Scientist: The target is a lipoyl-binding domain-containing protein from Candidatus Acetothermia bacterium.

Target sequence: MSEENDKYLHLPDLGEVDEVTIVEWLKGEGESFAVGDDLVEVETEKTTFIVDAPAAGRIERILRRAGEKACTGDRLAELTSQL

Starting antibody Fv, heavy chain (HC) and light chain (LC), each numbered sequentially: VH: QVQLQESGPGLVKPSETLSLTCTVSGGSSIISSSTLGWIRQPPGKGLEWIGSIYYIEFTLYNPSLKSRVTISVDTSKNQFSLKMNSMTAADTAVYYCARRDWPVRDLSTGEVIGDNDYWGQGTLVTVSS VL: QSALTQPPSVSGAPGQRVAISCTGSSANIGAGSRVHWYQQLPRTAPKLLIYGNSNRPSGVPDRFSGSQSGTSASLVITGLQPEDEADYFCQSGDIILDMLVFGTGTKVTVL

All structures and binding changes here are computed predictions, not laboratory measurements.

Give a verdict on HC Y55F with HC L60E: tighter, looser or the same?

Colleague: Much looser, by prediction, with no reliable pose. In CDR-H2, HC Y55 rests against target P12 and P54 and hydrogen-bonds to D52, while HC L60 covers target V35. Losing a hydroxyl and putting a charge beside valine could both hurt.

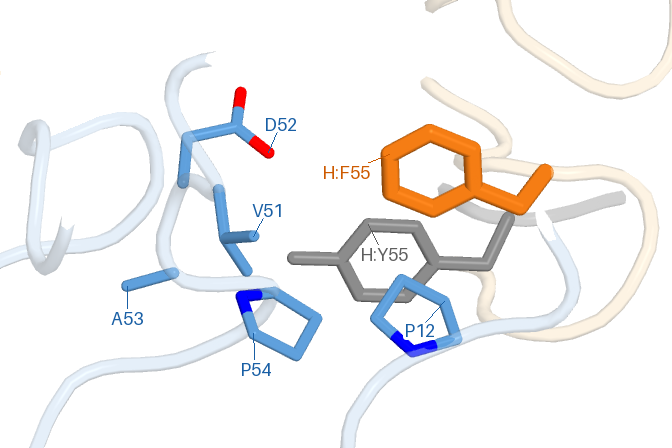
HC Y55F on the earlier pose near target P12, D52 and P54, with the old side chain gray, the new orange and target residues blue. Only one of the repeated predictions is pictured each time, with dashes for its possible hydrogen bonds; some don't hold up in repeat predictions, and the text doesn't count them.

Scientist: What do HC W102H, R105L and L107P, with LC I95V, do to binding?

Colleague: They are predicted to impair it severely, leaving the placement uncertain. In CDR-H3, HC W102 fills the target's hydrophobic patch of P12, L14, F49, I50 and V51, which histidine probably covers poorly. HC R105 pairs with target E41, and HC L107 bonds to the target's K46 backbone; leucine lacks the charge, and proline lacks a backbone NH. LC I95V shortens a side chain touching target F33 and A34.

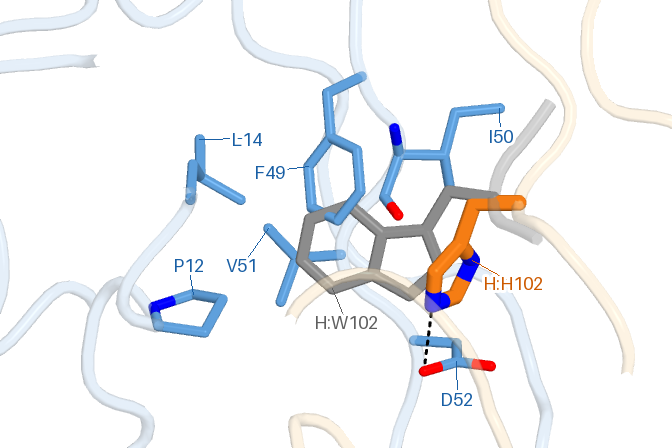
HC W102H with target P12, L14, F49 and D52.

Scientist: Does HC L60Y with LC S33D improve affinity?

Colleague: No, predicted affinity drops sharply, and no dependable pose emerges. LC S33, in CDR-L1, hydrogen-bonds to target D37, so aspartate would set like charges together. Tyrosine may also crowd target V35.

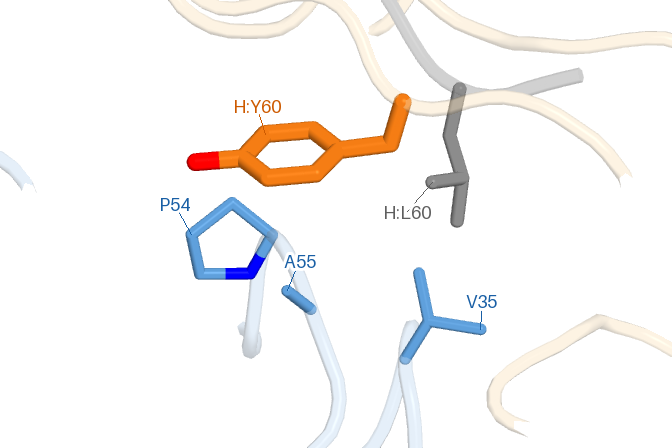
HC L60Y with target V35, P54 and A55.

Scientist: Is the LC I96T, D98P mutant stronger or weaker?

Colleague: Far weaker in the model, which cannot place it reliably. In CDR-L3, LC D98 hydrogen-bonds to the backbone of target A56; proline could remove that bond and bend the loop. LC I96 has no consistent target contact to lose.

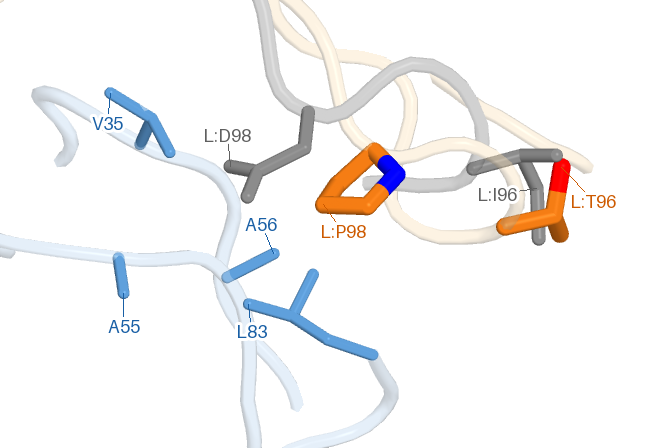
LC D98P and I96T with target V35, A55 and A56.

Scientist: What is the verdict on HC W102F with HC L107I?

Colleague: About the same predicted binding, so neither is kept. Phenylalanine covers the same hydrophobic patch without tryptophan's hydrogen bond to target D52. Isoleucine adds contact with target T48 but loses the K46 backbone bond, and the salt bridge from HC R105 to target E41 disappears. Those polar links seem dispensable here.

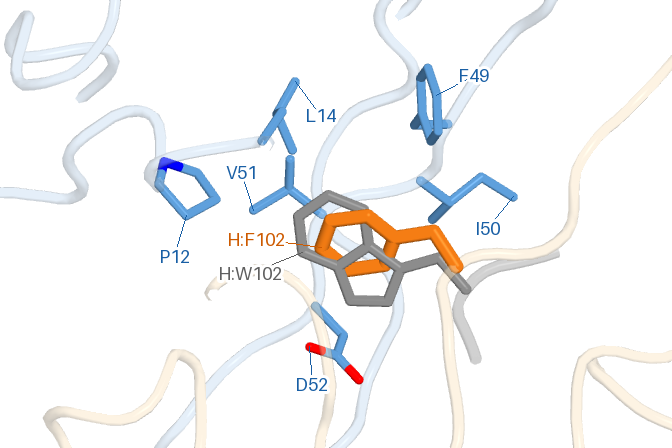
HC W102F with target P12, L14, F49 and D52.

Scientist: How do HC T59I and W102Y affect binding?

Colleague: They impair predicted binding, and the pose is uncertain. HC T59, in CDR-H2, has no regular target contact. Since phenylalanine is tolerated at HC 102, tyrosine's hydroxyl may suit the hydrophobic patch poorly, though HC T59I could instead disturb its own loop.

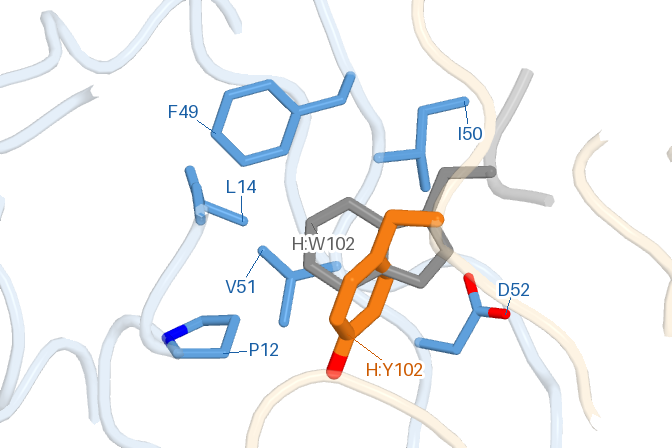
HC W102Y with target L14, F49, V51 and D52.

Scientist: Does affinity improve with HC W102N and LC D98I?

Colleague: No, computed affinity falls steeply, without a trustworthy pose. Small, polar asparagine would leave much of the patch around target F49 uncovered, and isoleucine's side chain cannot hydrogen-bond to target A56.

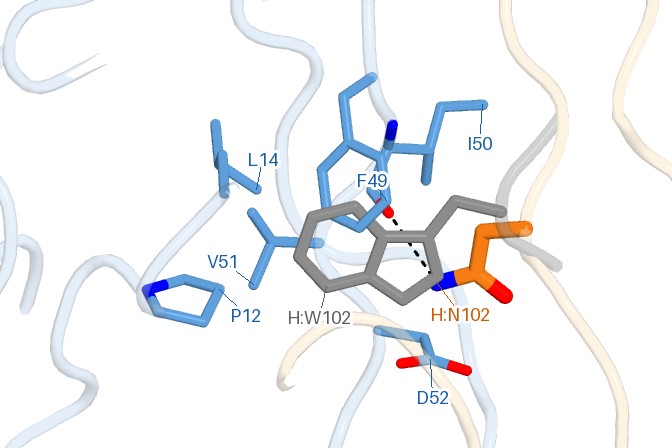
HC W102N with target P12, L14 and F49.

Scientist: Stronger or weaker with HC I56R and F58Y?

Colleague: Stronger, as predicted, and this mutant becomes the running best. HC I56 in CDR-H2 has no lasting contact, whereas arginine forms a salt bridge with target D13. Tyrosine keeps phenylalanine's contacts with target N5 and P54. HC L60 also reaches target A55, while LC G32 loses its bond to target K27. The new charge pair may help, but the substitutions are not separated.

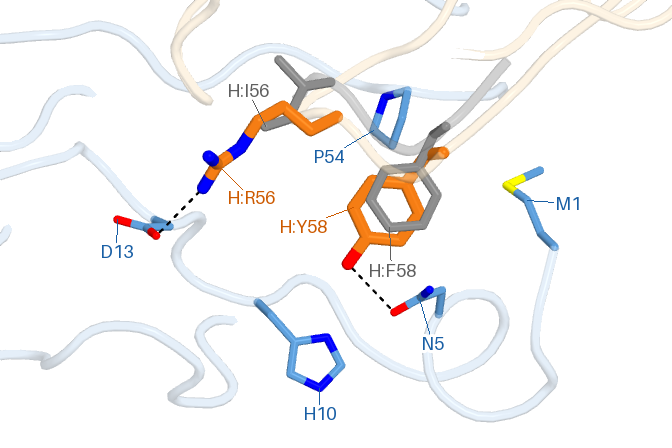
HC F58Y and I56R with target N5, D13 and P54.

Scientist: Tighter or looser with HC R56N and R105S, plus LC G93W and L100Q?

Colleague: Much looser than the running best, the prediction says, with no settled pose. Removing the arginines forfeits their salt bridges to target D13 and E41. In CDR-L3, tryptophan adds bulk where LC G93 skims target A34 and V35, and glutamine puts a polar group where LC L100 meets V35.

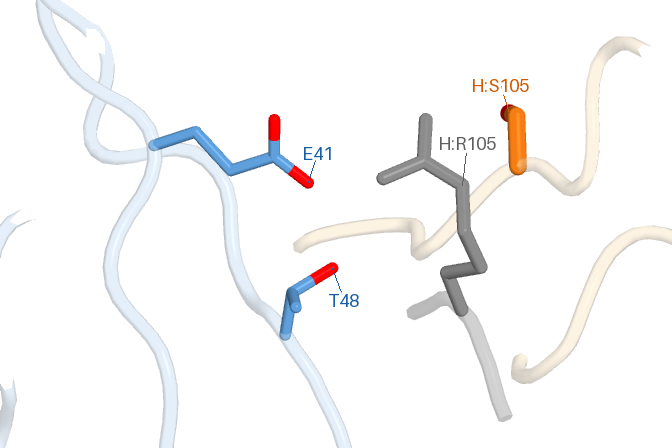
HC R105S on the earlier pose, with target E41 and T48.

Scientist: What about HC D106Q with LC I95W, D98H and L100W?

Colleague: Modelled binding is badly impaired, and the pose is unresolved. HC D106 only grazes target K46. The LC substitutions all put larger rings against the target's F33 to V35 stretch and A56, so crowding is plausible.

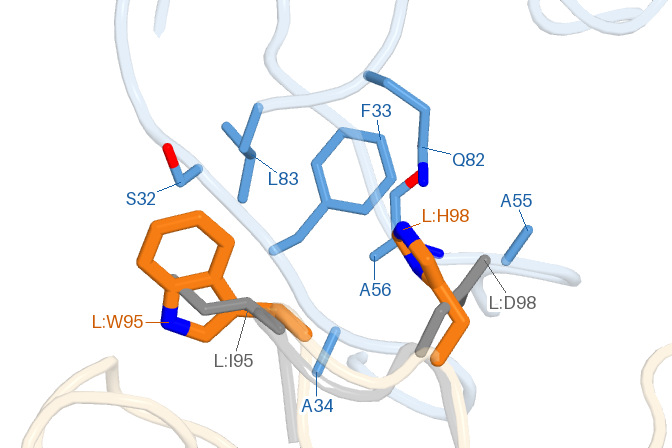
LC I95W and D98H on the earlier pose, with target F33, A34 and A56.

Scientist: Do HC S32T and R105H raise affinity?

Colleague: No, predicted affinity drops. HC S32 in CDR-H1 bonds to the backbone at target D13 and L14, but threonine keeps only the D13 bond. Histidine preserves the backbone pairing with target T48 and loses the E41 salt bridge. That bridge vanishes harmlessly in an earlier mutant, so it may not be the whole explanation.

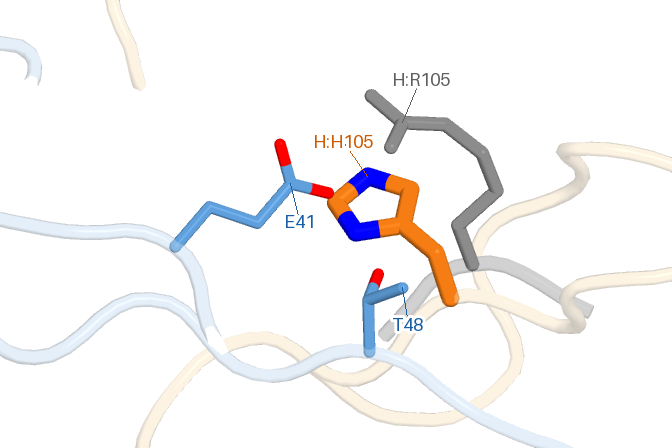
HC R105H with target E41 and T48.

Scientist: Which word fits LC D98N with L100Y, stronger or weaker?

Colleague: Stronger in the prediction, and both join the running best. Asparagine retains the bond to target A56, and tyrosine sits against target V35 as leucine does. LC I95 gains contact with target S32, while HC Y55 keeps only its bond to the backbone of target D52. The contacts hardly explain the gain; shedding negative charge near an acidic target may contribute.

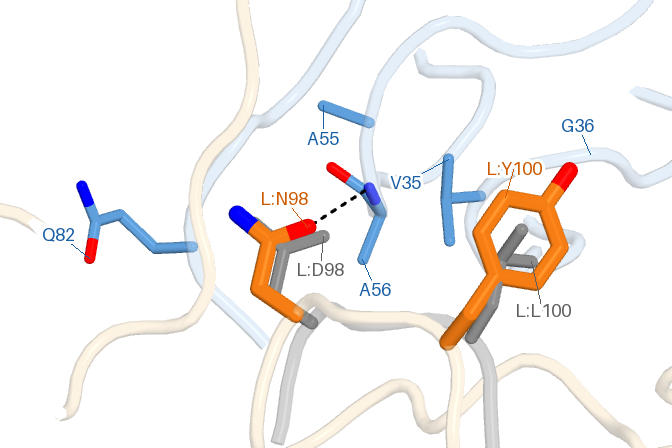
LC D98N and L100Y with target V35, G36 and A56.

Scientist: Your verdict on HC Y54W, Y55F, R56L and L107F?

Colleague: Predicted to be looser. HC W54 keeps the tyrosine's contacts with target V35 and P54 and adds a hydrogen bond to D52. However, HC F55 loses the target's D52 backbone and P54, HC L56 lets go of target D13, and HC F107 loses the bond to target K46. The losses apparently outweigh the gain.

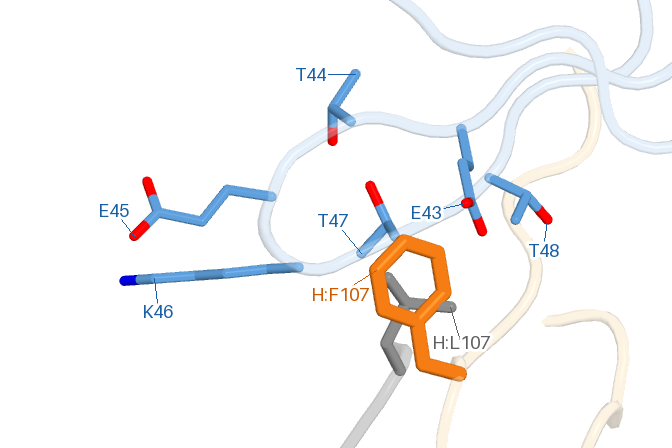
HC L107F with target E43, E45, K46 and T47.

Scientist: Explain what HC T35D, E57G and P103L do together with LC S54N.

Colleague: They enhance predicted binding, and all carry into the running best. HC P103 merely leans on target I50, whereas leucine bonds backbone to backbone with that strand, plausibly using the NH proline lacks. HC 35 and 57 give up faint contacts with target D52 and N5, and LC 54 stays out of contact. HC S34 now bonds to target D52, and HC R56 trades its D13 salt bridge for contact with target H10. HC W102 and L107 slip off target I50 and T48, respectively. No single substitution can take the credit.

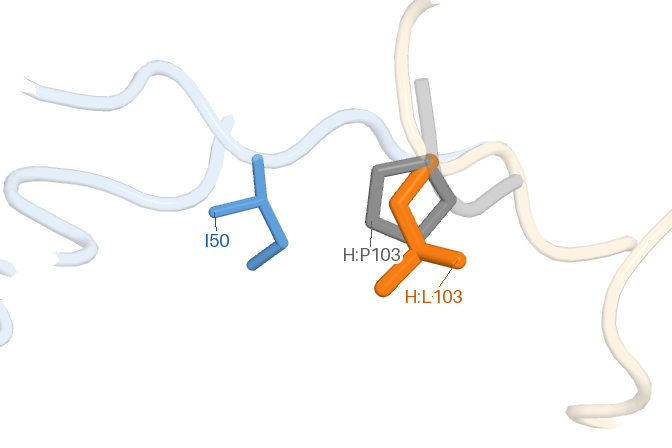
HC P103L with target I50.

Scientist: Is affinity improved by HC L60I and R105Y with LC S33G and Y100W?

Colleague: No, it is expected to fall a long way. HC I60 loses target A55, and LC W100 loses G36 and only brushes V35 on the target. HC Y105 keeps the backbone bond to target T48, and LC 33 is marginal either way. A salt bridge that the running best makes from HC R100 to target D52 breaks, and HC D35 comes close to that aspartate, probably repelling it.

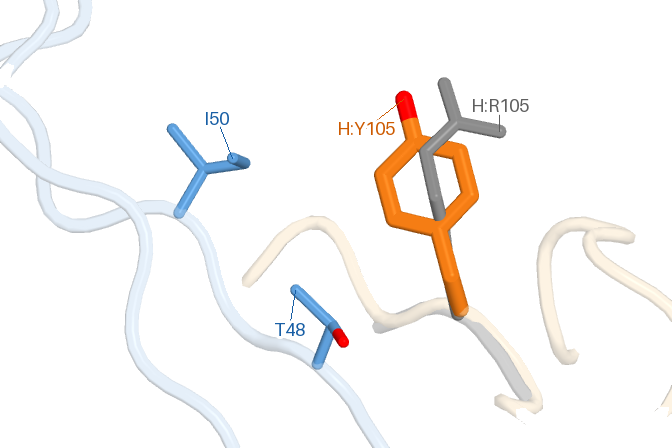
HC R105Y with target T48 and I50.

Scientist: Stronger or weaker for LC G32S with D94V?

Colleague: Weaker, by prediction. Both positions are peripheral: the faint contact at LC 32 moves from target K27 to D37, and valine grazes target A56 as well as A34. LC N98 gains target A55, but HC R100 again loses target D52, suggesting an indirect cost.

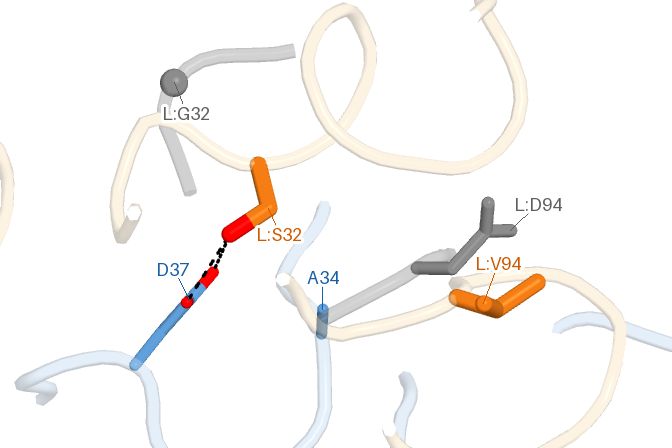
LC G32S and D94V with target A34 and D37.

Scientist: Tighter, looser or the same with HC Y54F and Y55W?

Colleague: Far looser in the model, and the pose moves. HC F54 leaves target V35 and P54 for A55, while HC W55 lands among target K7, F33, A56, L79 and S81. HC S34, Y55 and R100 all lose their links to target D52. Tryptophan may be too large for the original site, though the missing hydroxyl at HC 54 could also matter.

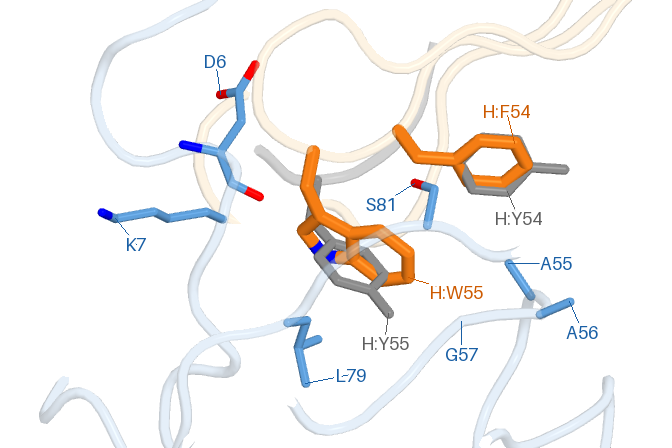
HC Y55W and Y54F with target K7, A55, A56 and L79, the old binder laid onto the new pose.

Scientist: What do HC Y55V and LC D94A do to binding?

Colleague: They greatly impair predicted binding, leaving no credible pose. Valine probably cannot span target P12 and P54, and has no hydroxyl for the D52 backbone. LC D94 scarcely reaches target A34, although it may support its loop.

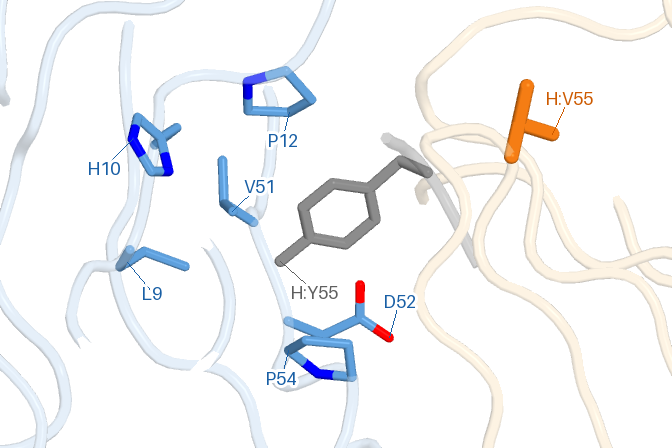
HC Y55V on the earlier pose, with target P12, D52 and P54.

Scientist: Which design is best overall?

Colleague: The one carrying HC T35D, I56R, E57G, F58Y and P103L with LC S54N, D98N and L100Y. It is predicted to bind far better than the start, with a confidently modelled interface.

Its sequence: VH: QVQLQESGPGLVKPSETLSLTCTVSGGSSIISSSDLGWIRQPPGKGLEWIGSIYYRGYTLYNPSLKSRVTISVDTSKNQFSLKMNSMTAADTAVYYCARRDWLVRDLSTGEVIGDNDYWGQGTLVTVSS VL: QSALTQPPSVSGAPGQRVAISCTGSSANIGAGSRVHWYQQLPRTAPKLLIYGNNNRPSGVPDRFSGSQSGTSASLVITGLQPEDEADYFCQSGDIILNMYVFGTGTKVTVL

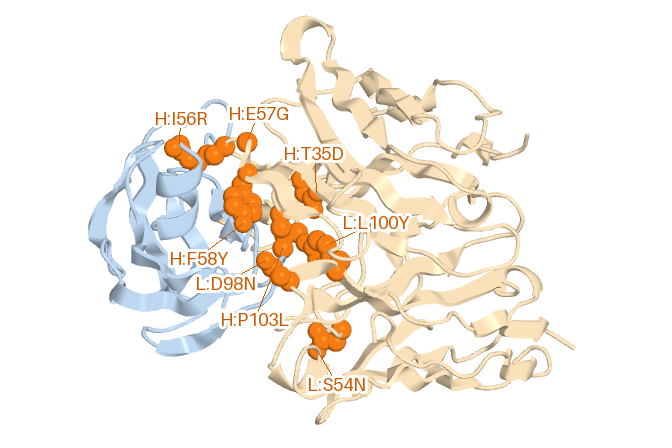
The final complex, with the target pale blue, the binder pale orange and the changed side chains as orange spheres.

Scientist: What does this target want from a binder?

Colleague: The predictions favor hydrophobic cover with well-placed polar partners. HC 102 suits tryptophan or phenylalanine over target P12, L14 and F49. Tyrosines at HC 54, 55 and 58 surround target P54, and every mutant replacing HC Y55 fares worse. Target D52 takes serine at HC 34 and arginine at HC 100, while arginine at HC 56 ends up beside target N5 and H10. The backbones of HC L103, R105 and L107 pair with target I50, T48 and K46.

Target V35 suits leucine at HC 60 and tyrosine at LC 100. Isoleucine at LC 95 covers target F33 and A34, and a small hydrogen-bonding residue at LC 98, such as asparagine, meets target A56.

The predictions disfavor polar side chains at HC 102, acids facing target V35 or D37, tryptophans in CDR-L3, and proline at HC 107 or LC 98. Because every mutant combines substitutions, these preferences remain inferences.